# Mutations in a minibinder against a DUF5348 domain-containing protein

The target was a DUF5348 domain-containing protein from Paenibacillaceae.

Target sequence: MRKNAFLTYDPSKDQWGVKLRGRWYRMSCGERFGLKIGRTYVGCRLELDTTWYVELPDNTRFILHPRSAYSVSVEA

Starting binder sequence: GEEEEIIEEIFIEIVEEEASGASVSVRRQVLRILLLGLEIFADAPSAEEFIKQTLDQLEFQAEHNSDDPELVKVINKVIKRGEKVLKKLEQ

Modelled complex:
């Protein structure tokens, strides 16, 4: 079941995660989810190199800003 | 809302103009960065905050893509024009 959520950064743990039903769930490296770009969700994969980014299907890297909340679609 | 759509259209036009001489890859990537920022910050409490957060995201992307000078050049041009939009709104 797909659920809409916000992907947020926890600087104390250097982790990204989503809040579902009042609980925060860590998103691991390599994990895939939908990232809302415009009106559609685009499949992507969370990764860490020198900084956190998502890899889009055309191998484009989008660097995640630690103070941003990103609209995502996750399998729950 | 209607104000968000107008601001989005303004920024899309800015990107199209500033990226017109750039490669297809750079044009596509700048537009994606813009649309992602605009969509994420659509719930900002004001148009001023919406634009500030959008510009902050663009600046962040320019800083982290320093190995792609064509991309950074276009992003910085968009930022500069976006700052003028913000200044006009703050008056």
């Amino acid at each position: 079941m797909r659920k809409n959520a916000f992907l947020t950064y926890d600087p104390s743990k250097d982790q990204w995660g989503v809040k579902l039903r009042g609980r925060w769930y860590r998103m691991s490296c390599g994990e895939r989810f939908g990232l809302k770009i415009g009106r559609t969700y685009v499949g992507c994969r969370l990764e860490l190199d020198t900084t956190w980014y998502v890899e889009l299907p055309d191998n484009t890297r989008f660097i995640l800003h630690p103070r941003s909340a990103y609209s995502v679609s996750v399998e729950a | 809302g209607e104000e968000e759509e107008i601001i989005e259209e303004i920024f899309i036009e800015i990107v199209e103009e500033e990226a017109s001489g750039a490669s297809v890859s750079v044009r596509r990537q700048v537009l994606r960065i813009l649309l992602l920022g605009l969509e994420i910050f659509a719930d900002a409490p004001s148009a001023e905050e919406f634009i500030k957060q959008t510009l902050d995201q663009l600046e962040f992307q320019a800083e982290h893509n320093s190995d792609d000078p064509e991309l950074v050049k276009v992003i910085n041009k968009v930022i500069k024009r976006g700052e003028k939009v913000l200044k006009k709104l703050e008056q």

All structures and binding effects described here were predicted by computation, and none is an experimental finding.

## Trial 1: E39N+Q57L

The binder's E39, in helix 2, and Q57, in helix 3, had no assignable partners because the starting design could not be placed reliably on the target. With E39N+Q57L, predicted affinity stayed about the same. The variant also lacked a dependable pose, and the starting design was retained.

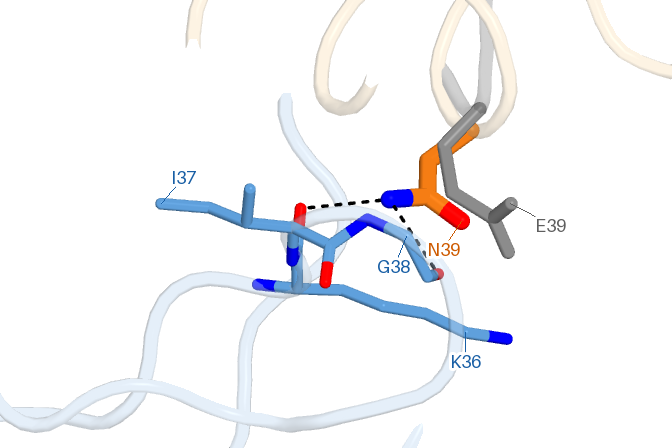
E39N near target K36, I37 and G38, with the old side chain in gray, the new one in orange and target residues in blue. Here and below, any dashes link polar atoms that lie close in one sampled model; the text counts only contacts that most of the models share.

## Trial 2: F41L+H64F

F41L+H64F replaced an aromatic ring in the binder's helix 2 and a polar ring in helix 3, neither with known contacts. Grafting the pair onto the starting design loosened its predicted grip. The binding mode remained unresolved, leaving the decline unexplained, and both mutations were dropped.

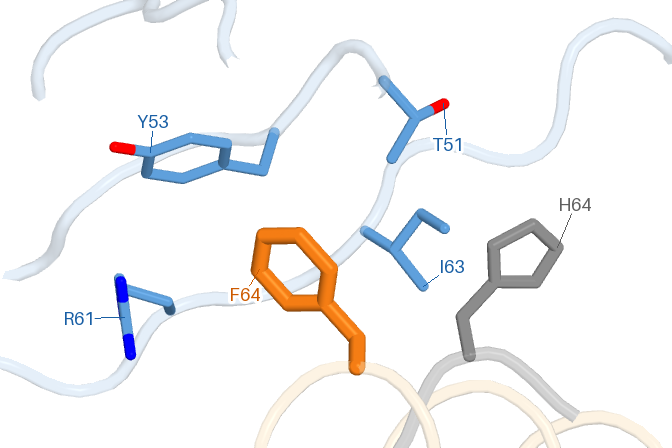
H64F near target T51, Y53, R61 and I63.

## Trial 3: Q29S+L35D

Q29S+L35D shortened a polar side chain and charged a hydrophobic one in the binder's helix 2, again without established partners. Introducing them gave looser predicted binding. No credible pose emerged to suggest why, and the starting design stood.

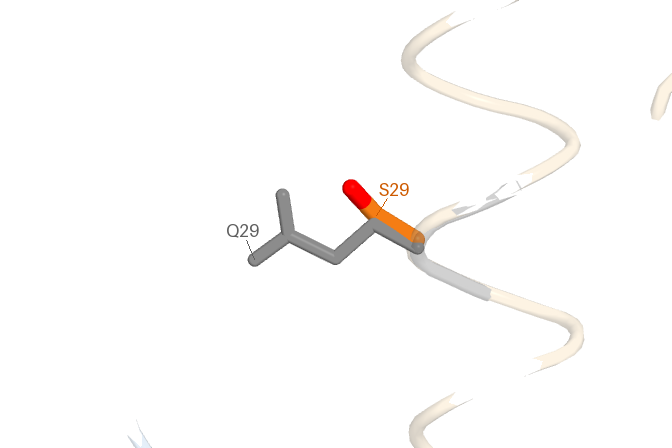
Q29S, with the old binder laid onto the new pose and no target residue close enough to be drawn.

## Trial 4: I40A

I40A trimmed a branched side chain of the binder's helix 2, whose contacts were undefined, to a methyl group. Relative to the starting design, it seemed to favor complex formation strongly in the predictions. A well-defined pose appeared, with A40 against target S68. Isoleucine had probably been too bulky to let the helix settle beside this loop. The variant became the best design so far.

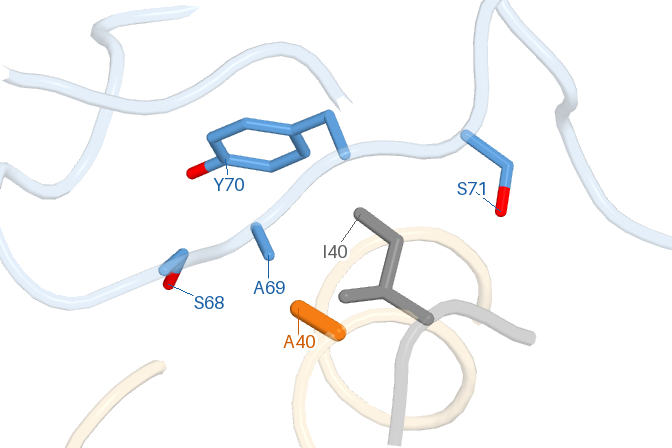
I40A beside target S68, A69, Y70 and S71.

## Trial 5: E39Q+Q53L

Before E39Q+Q53L, the binder's E39 lay against target K36, forming a salt bridge with it and a hydrogen bond to target S71. Binder Q53, in helix 3, had no lasting contact. The variant's predicted affinity increased, and both mutations were carried forward.

Q39 rested on target G38 and hydrogen-bonded to its backbone, while L53 stayed clear of the target. Binder L35 lost contact with target G38, and binder D56 lost its hydrogen bond to target H65. A neutral amide, which can donate hydrogen bonds, may have suited this strand's end better than a carboxylate, although L53 could have helped by stabilizing its helix.

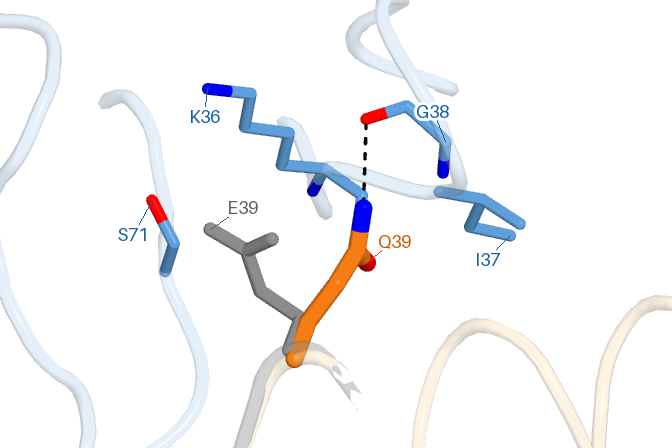
E39Q among target K36, I37, G38 and S71.

## Trial 6: L36V+Q57Y

The binder's L36 nestled among target L35, I37, F62 and Y70, and its Q57 lay against target H65 and hydrogen-bonded to S68. Adding L36V+Q57Y to the best design so far greatly loosened its predicted grip, and the pair was discarded. The pose became uncertain. Valine may have been too short for the hydrophobic patch, or tyrosine too large for the neighboring loop.

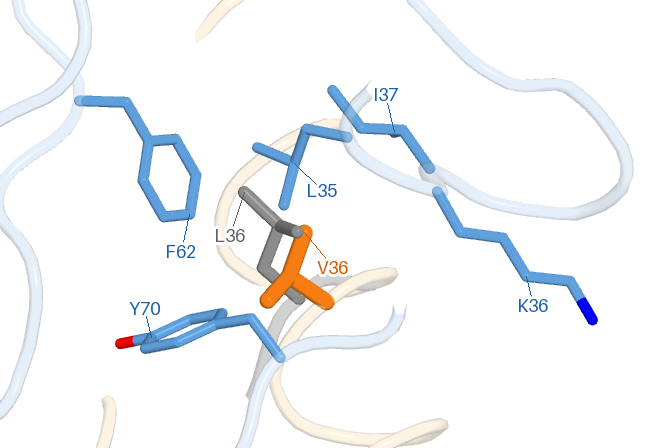
L36V facing target L35, K36, I37, F62 and Y70.

## Trial 7: A40K+Q57E

A40K+Q57E placed charges where the binder's A40 grazed target S68 and A69 and its Q57 met target H65 and S68. Much looser binding was predicted, and neither was kept. K40 touched and hydrogen-bonded to target S68, and E57 preserved the glutamine's contacts, so the contacts alone did not explain the loss. Crowding at position 40 or the cost of partly burying charges may have contributed.

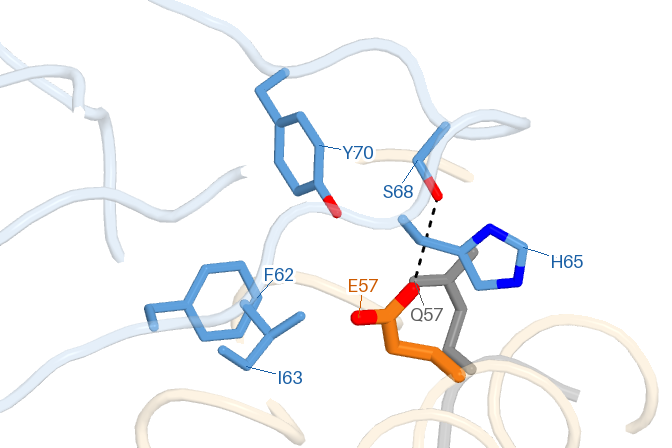
Q57E near target F62, I63, H65, S68 and Y70.

## Trial 8: I33L+L35I

I33L+L35I exchanged isomers in the binder's helix 2, where I33 touched target F62 and L35 touched target I37. Compared with the best design so far, the exchange appeared to strongly disfavor the modelled complex, and it was rejected.

Both contacts survived, and L33 also reached target T60. However, binder Q29 shifted its hydrogen bond from the target's R61 backbone to T60, and binder R32 lost its contact with target L56 and its hydrogen bond to T60. Altered branching may have displaced these neighbors, suggesting that shape mattered as well as hydrophobicity.

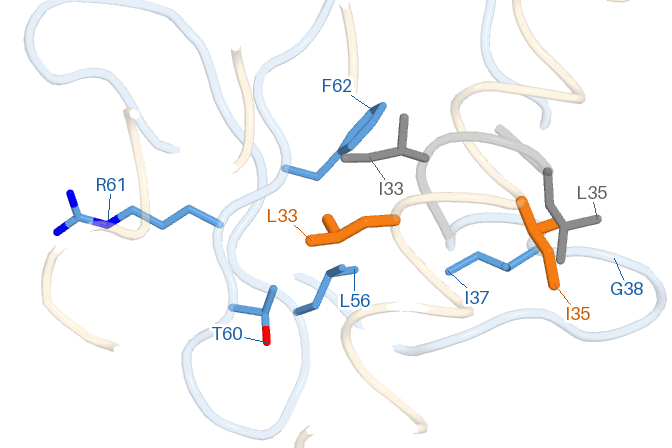
I33L+L35I with target I37, G38, L56, T60, R61 and F62.

## Trial 9: Q61E

The binder's Q61, in helix 3, rested against target F62 and hydrogen-bonded to the backbone of target I63. The predicted affinity of the Q61E variant fell sharply, and glutamine was retained. The variant could no longer be placed with confidence. Since glutamate is nearly the same shape, the likely cause was the loss of the amide's hydrogen-bond donor, together with a new charge beside a hydrophobic ring.

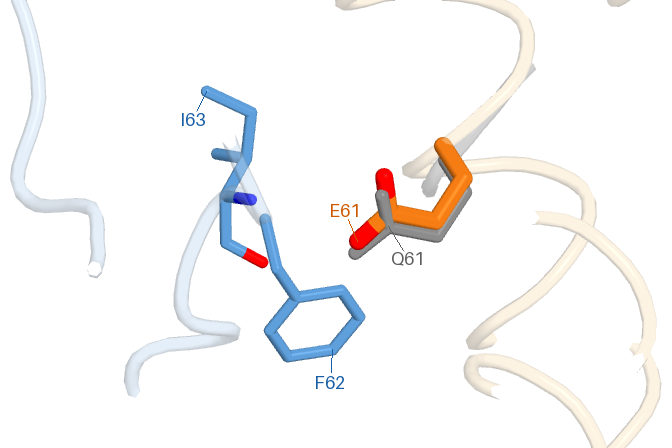
Q61E near target F62 and I63, with the variant laid onto the earlier design's pose.

## Trial 10: R32E+F60N

The binder's R32, in helix 2, lay along target I37 and L56, formed a salt bridge with D58 and hydrogen-bonded to T60. Its F60, in helix 3, covered target I63, L64, H65 and P66. Grafting on R32E+F60N greatly weakened the predicted grip, so the pair was dropped.

E32 kept the hydrophobic contacts but brought a like charge close to target D58, and N60 only brushed target I63. Both charge repulsion and the loss of a broad nonpolar surface probably contributed.

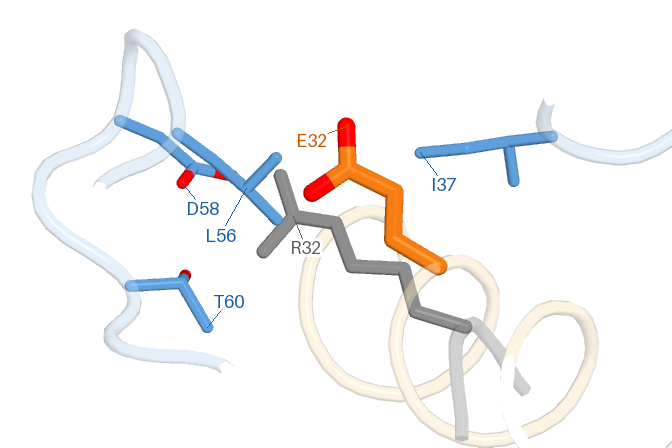
R32E with target I37, L56, D58 and T60.

## Trial 11: R32Y+G37S

R32Y+G37S replaced the same binder arginine, with its links to target D58 and T60, and a helix 2 glycine that had no persistent target contact. The predicted result was looser binding, and the best design so far was unchanged.

Of the arginine's partners, Y32 retained only target I37, while S37 found none. A new salt bridge between binder D67 and target R61 apparently did not compensate. Tyrosine's inability to pair with target D58 was a plausible cause.

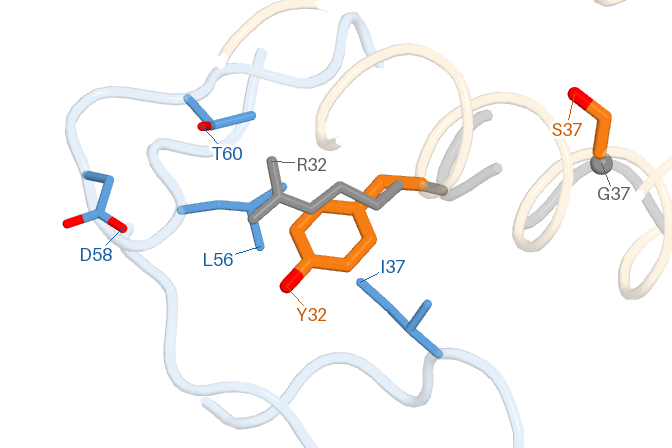
R32Y+G37S, shown with target I37, L56, D58 and T60.

## Trial 12: R28K+Q29K

In the binder's helix 2, R28 formed a salt bridge with target D58, and Q29 hydrogen-bonded to the target's R61 backbone. In the predictions, R28K+Q29K seemed to disfavor complex formation strongly, and it was not adopted. K28 made no stable contact, and K29 touched target T60 without the backbone bond. Positive charge alone was apparently insufficient at position 28, perhaps because lysine lacks arginine's reach and forked head.

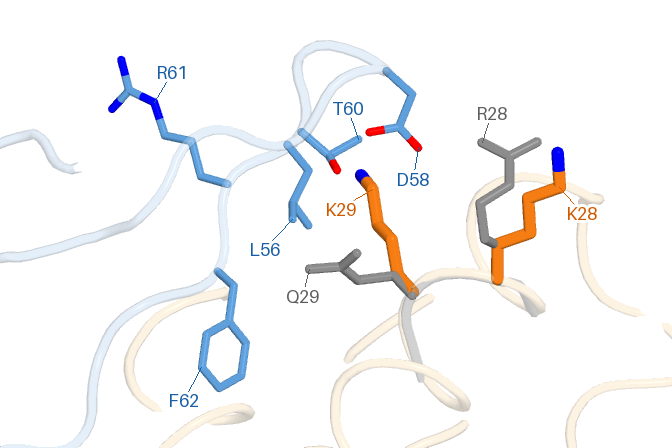
R28K+Q29K near target L56, D58, T60, R61 and F62.

## Trial 13: I33E+A40E

I33E+A40E introduced acids where the binder's I33 met target F62 and its A40 skimmed target S68 and A69. The variant's predicted affinity decreased greatly, and it was set aside. No reliable pose remained. A carboxylate against an aromatic ring, or a long side chain at position 40, could each have been responsible.

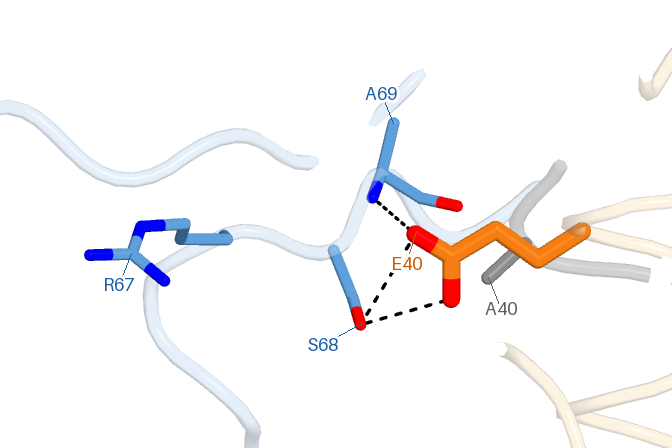
A40E beside target R67, S68 and A69.

## Trial 14: Q29H+F41Q

Before Q29H+F41Q, the binder's Q29 hydrogen-bonded to the target's R61 backbone, and its F41 made only glancing contact with target S68. Adding the pair improved the predicted grip, making this the best design so far.

H29 preserved the backbone bond and also leaned on target F62, while Q41 had no regular partner. Histidine probably offered both a polar group and a flat packing surface, but removing a largely unused phenyl ring may also have helped.

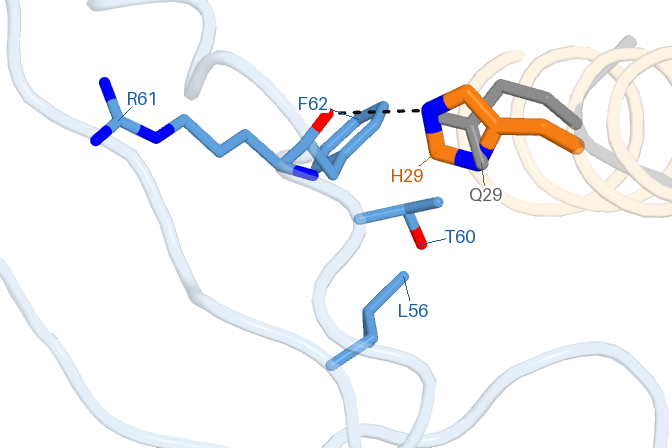
Q29H with target L56, T60, R61 and F62.

## Trial 15: R32W+Q41F

R32W+Q41F put aromatic rings in place of the binder's R32, which spanned target I37, L56, D58 and T60, and its noncontacting Q41. Far looser binding was predicted, and the mutations were discarded.

W32 spread over target I37, L56, P57 and T60 but made neither the salt bridge nor the hydrogen bond, and F41 just reached target S68. Binder H29 lost target F62, and binder Q57 lost target H65 and S68. The bulky indole may have shifted the binder out of register.

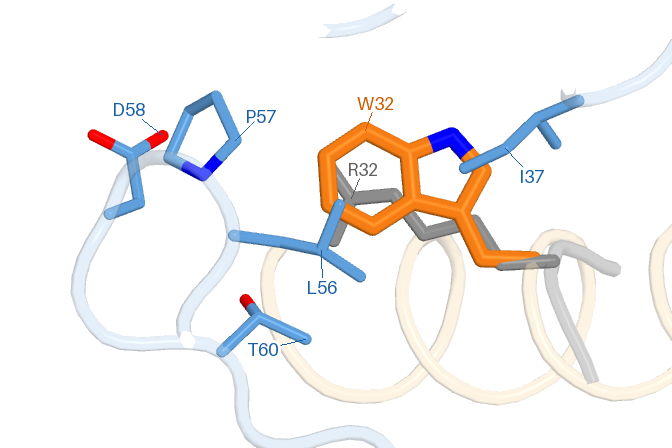
R32W with target I37, L56, P57, D58 and T60.

## Trial 16: R32W+F60D

R32W+F60D combined the same replacement of the binder's D58-pairing arginine with an acid in place of binder F60, which lay across target I63 to P66. Relative to the best design so far, it appeared to strongly disfavor the computed complex and was rejected.

W32 additionally reached target V42, whereas D60 only grazed target I63 and H65. Binder H29 and I33 both lost target F62. Wider packing at position 32 apparently could not offset the missing salt bridge and phenyl ring.

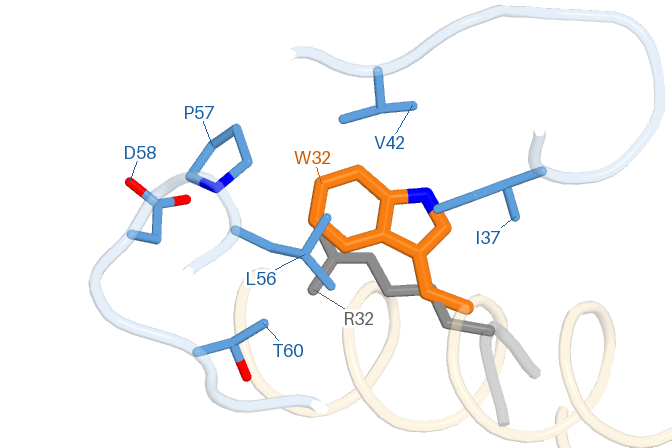
R32W with target I37, V42, L56, P57, D58 and T60.

## Trial 17: Q39E+Q41F

Q39E+Q41F restored two starting residues. The binder's Q39 had touched target I37 and hydrogen-bonded to the target backbone at K36 and G38, while its Q41 had no settled contact. Predicted affinity decreased markedly, and both glutamines were retained.

E39 regained its salt bridge with target K36 and hydrogen bond to S71 but lost the backbone bonds, and F41 again brushed target S68. As in trial 5, backbone bonding seemed preferable to an ion pair, though F41 may have shared responsibility.

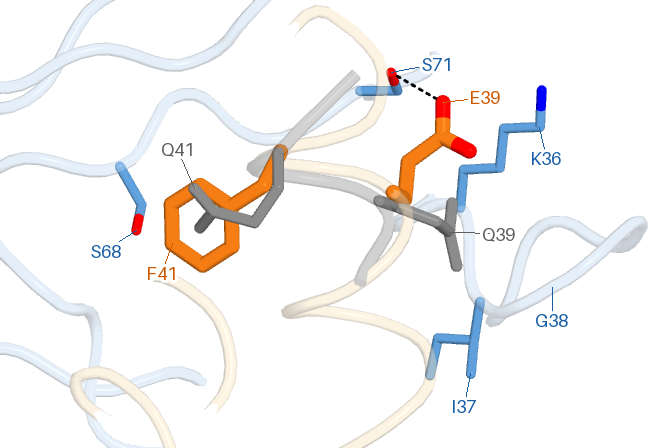
Q39E+Q41F with target K36, I37, G38, S68 and S71.

## The final design and the target's preferences

The best design overall came from trial 14 and carried Q29H+E39Q+I40A+F41Q+Q53L. It had a confidently modelled interface and was predicted to bind far better than the starting design.

Final binder sequence: GEEEEIIEEIFIEIVEEEASGASVSVRRHVLRILLLGLQAQADAPSAEEFIKLTLDQLEFQAEHNSDDPELVKVINKVIKRGEKVLKKLEQ

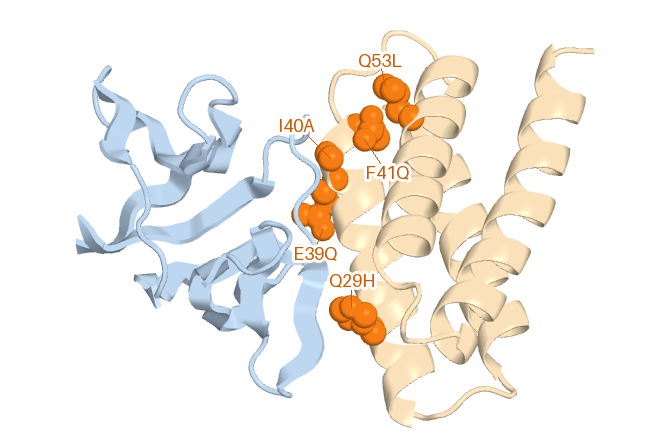
The whole final complex, with the target in pale blue, the binder in pale orange and side chains that differ from the start as orange spheres.

The predictions favored a binder that covered the target's hydrophobic patch around I37 and F62 with I33, L35 and L36 from helix 2, and its I63 to P66 stretch with F60 from helix 3, supported by H64. Around this core, they favored arginines at binder positions 28 and 32 facing target D58, and neutral hydrogen-bonding side chains elsewhere: H29, Q39 and Q61 for the target backbone, and Q57 for target S68.

The clearest preferences, each tested alone, were for a small residue at binder position 40 and an amide over an acid at 61. The others rested on paired mutations and were less certain. They argued against long side chains at binder position 40, acids at 33, 39, 57 and 60, replacement of either arginine, altered branching in the hydrophobic core and a return to phenylalanine at 41.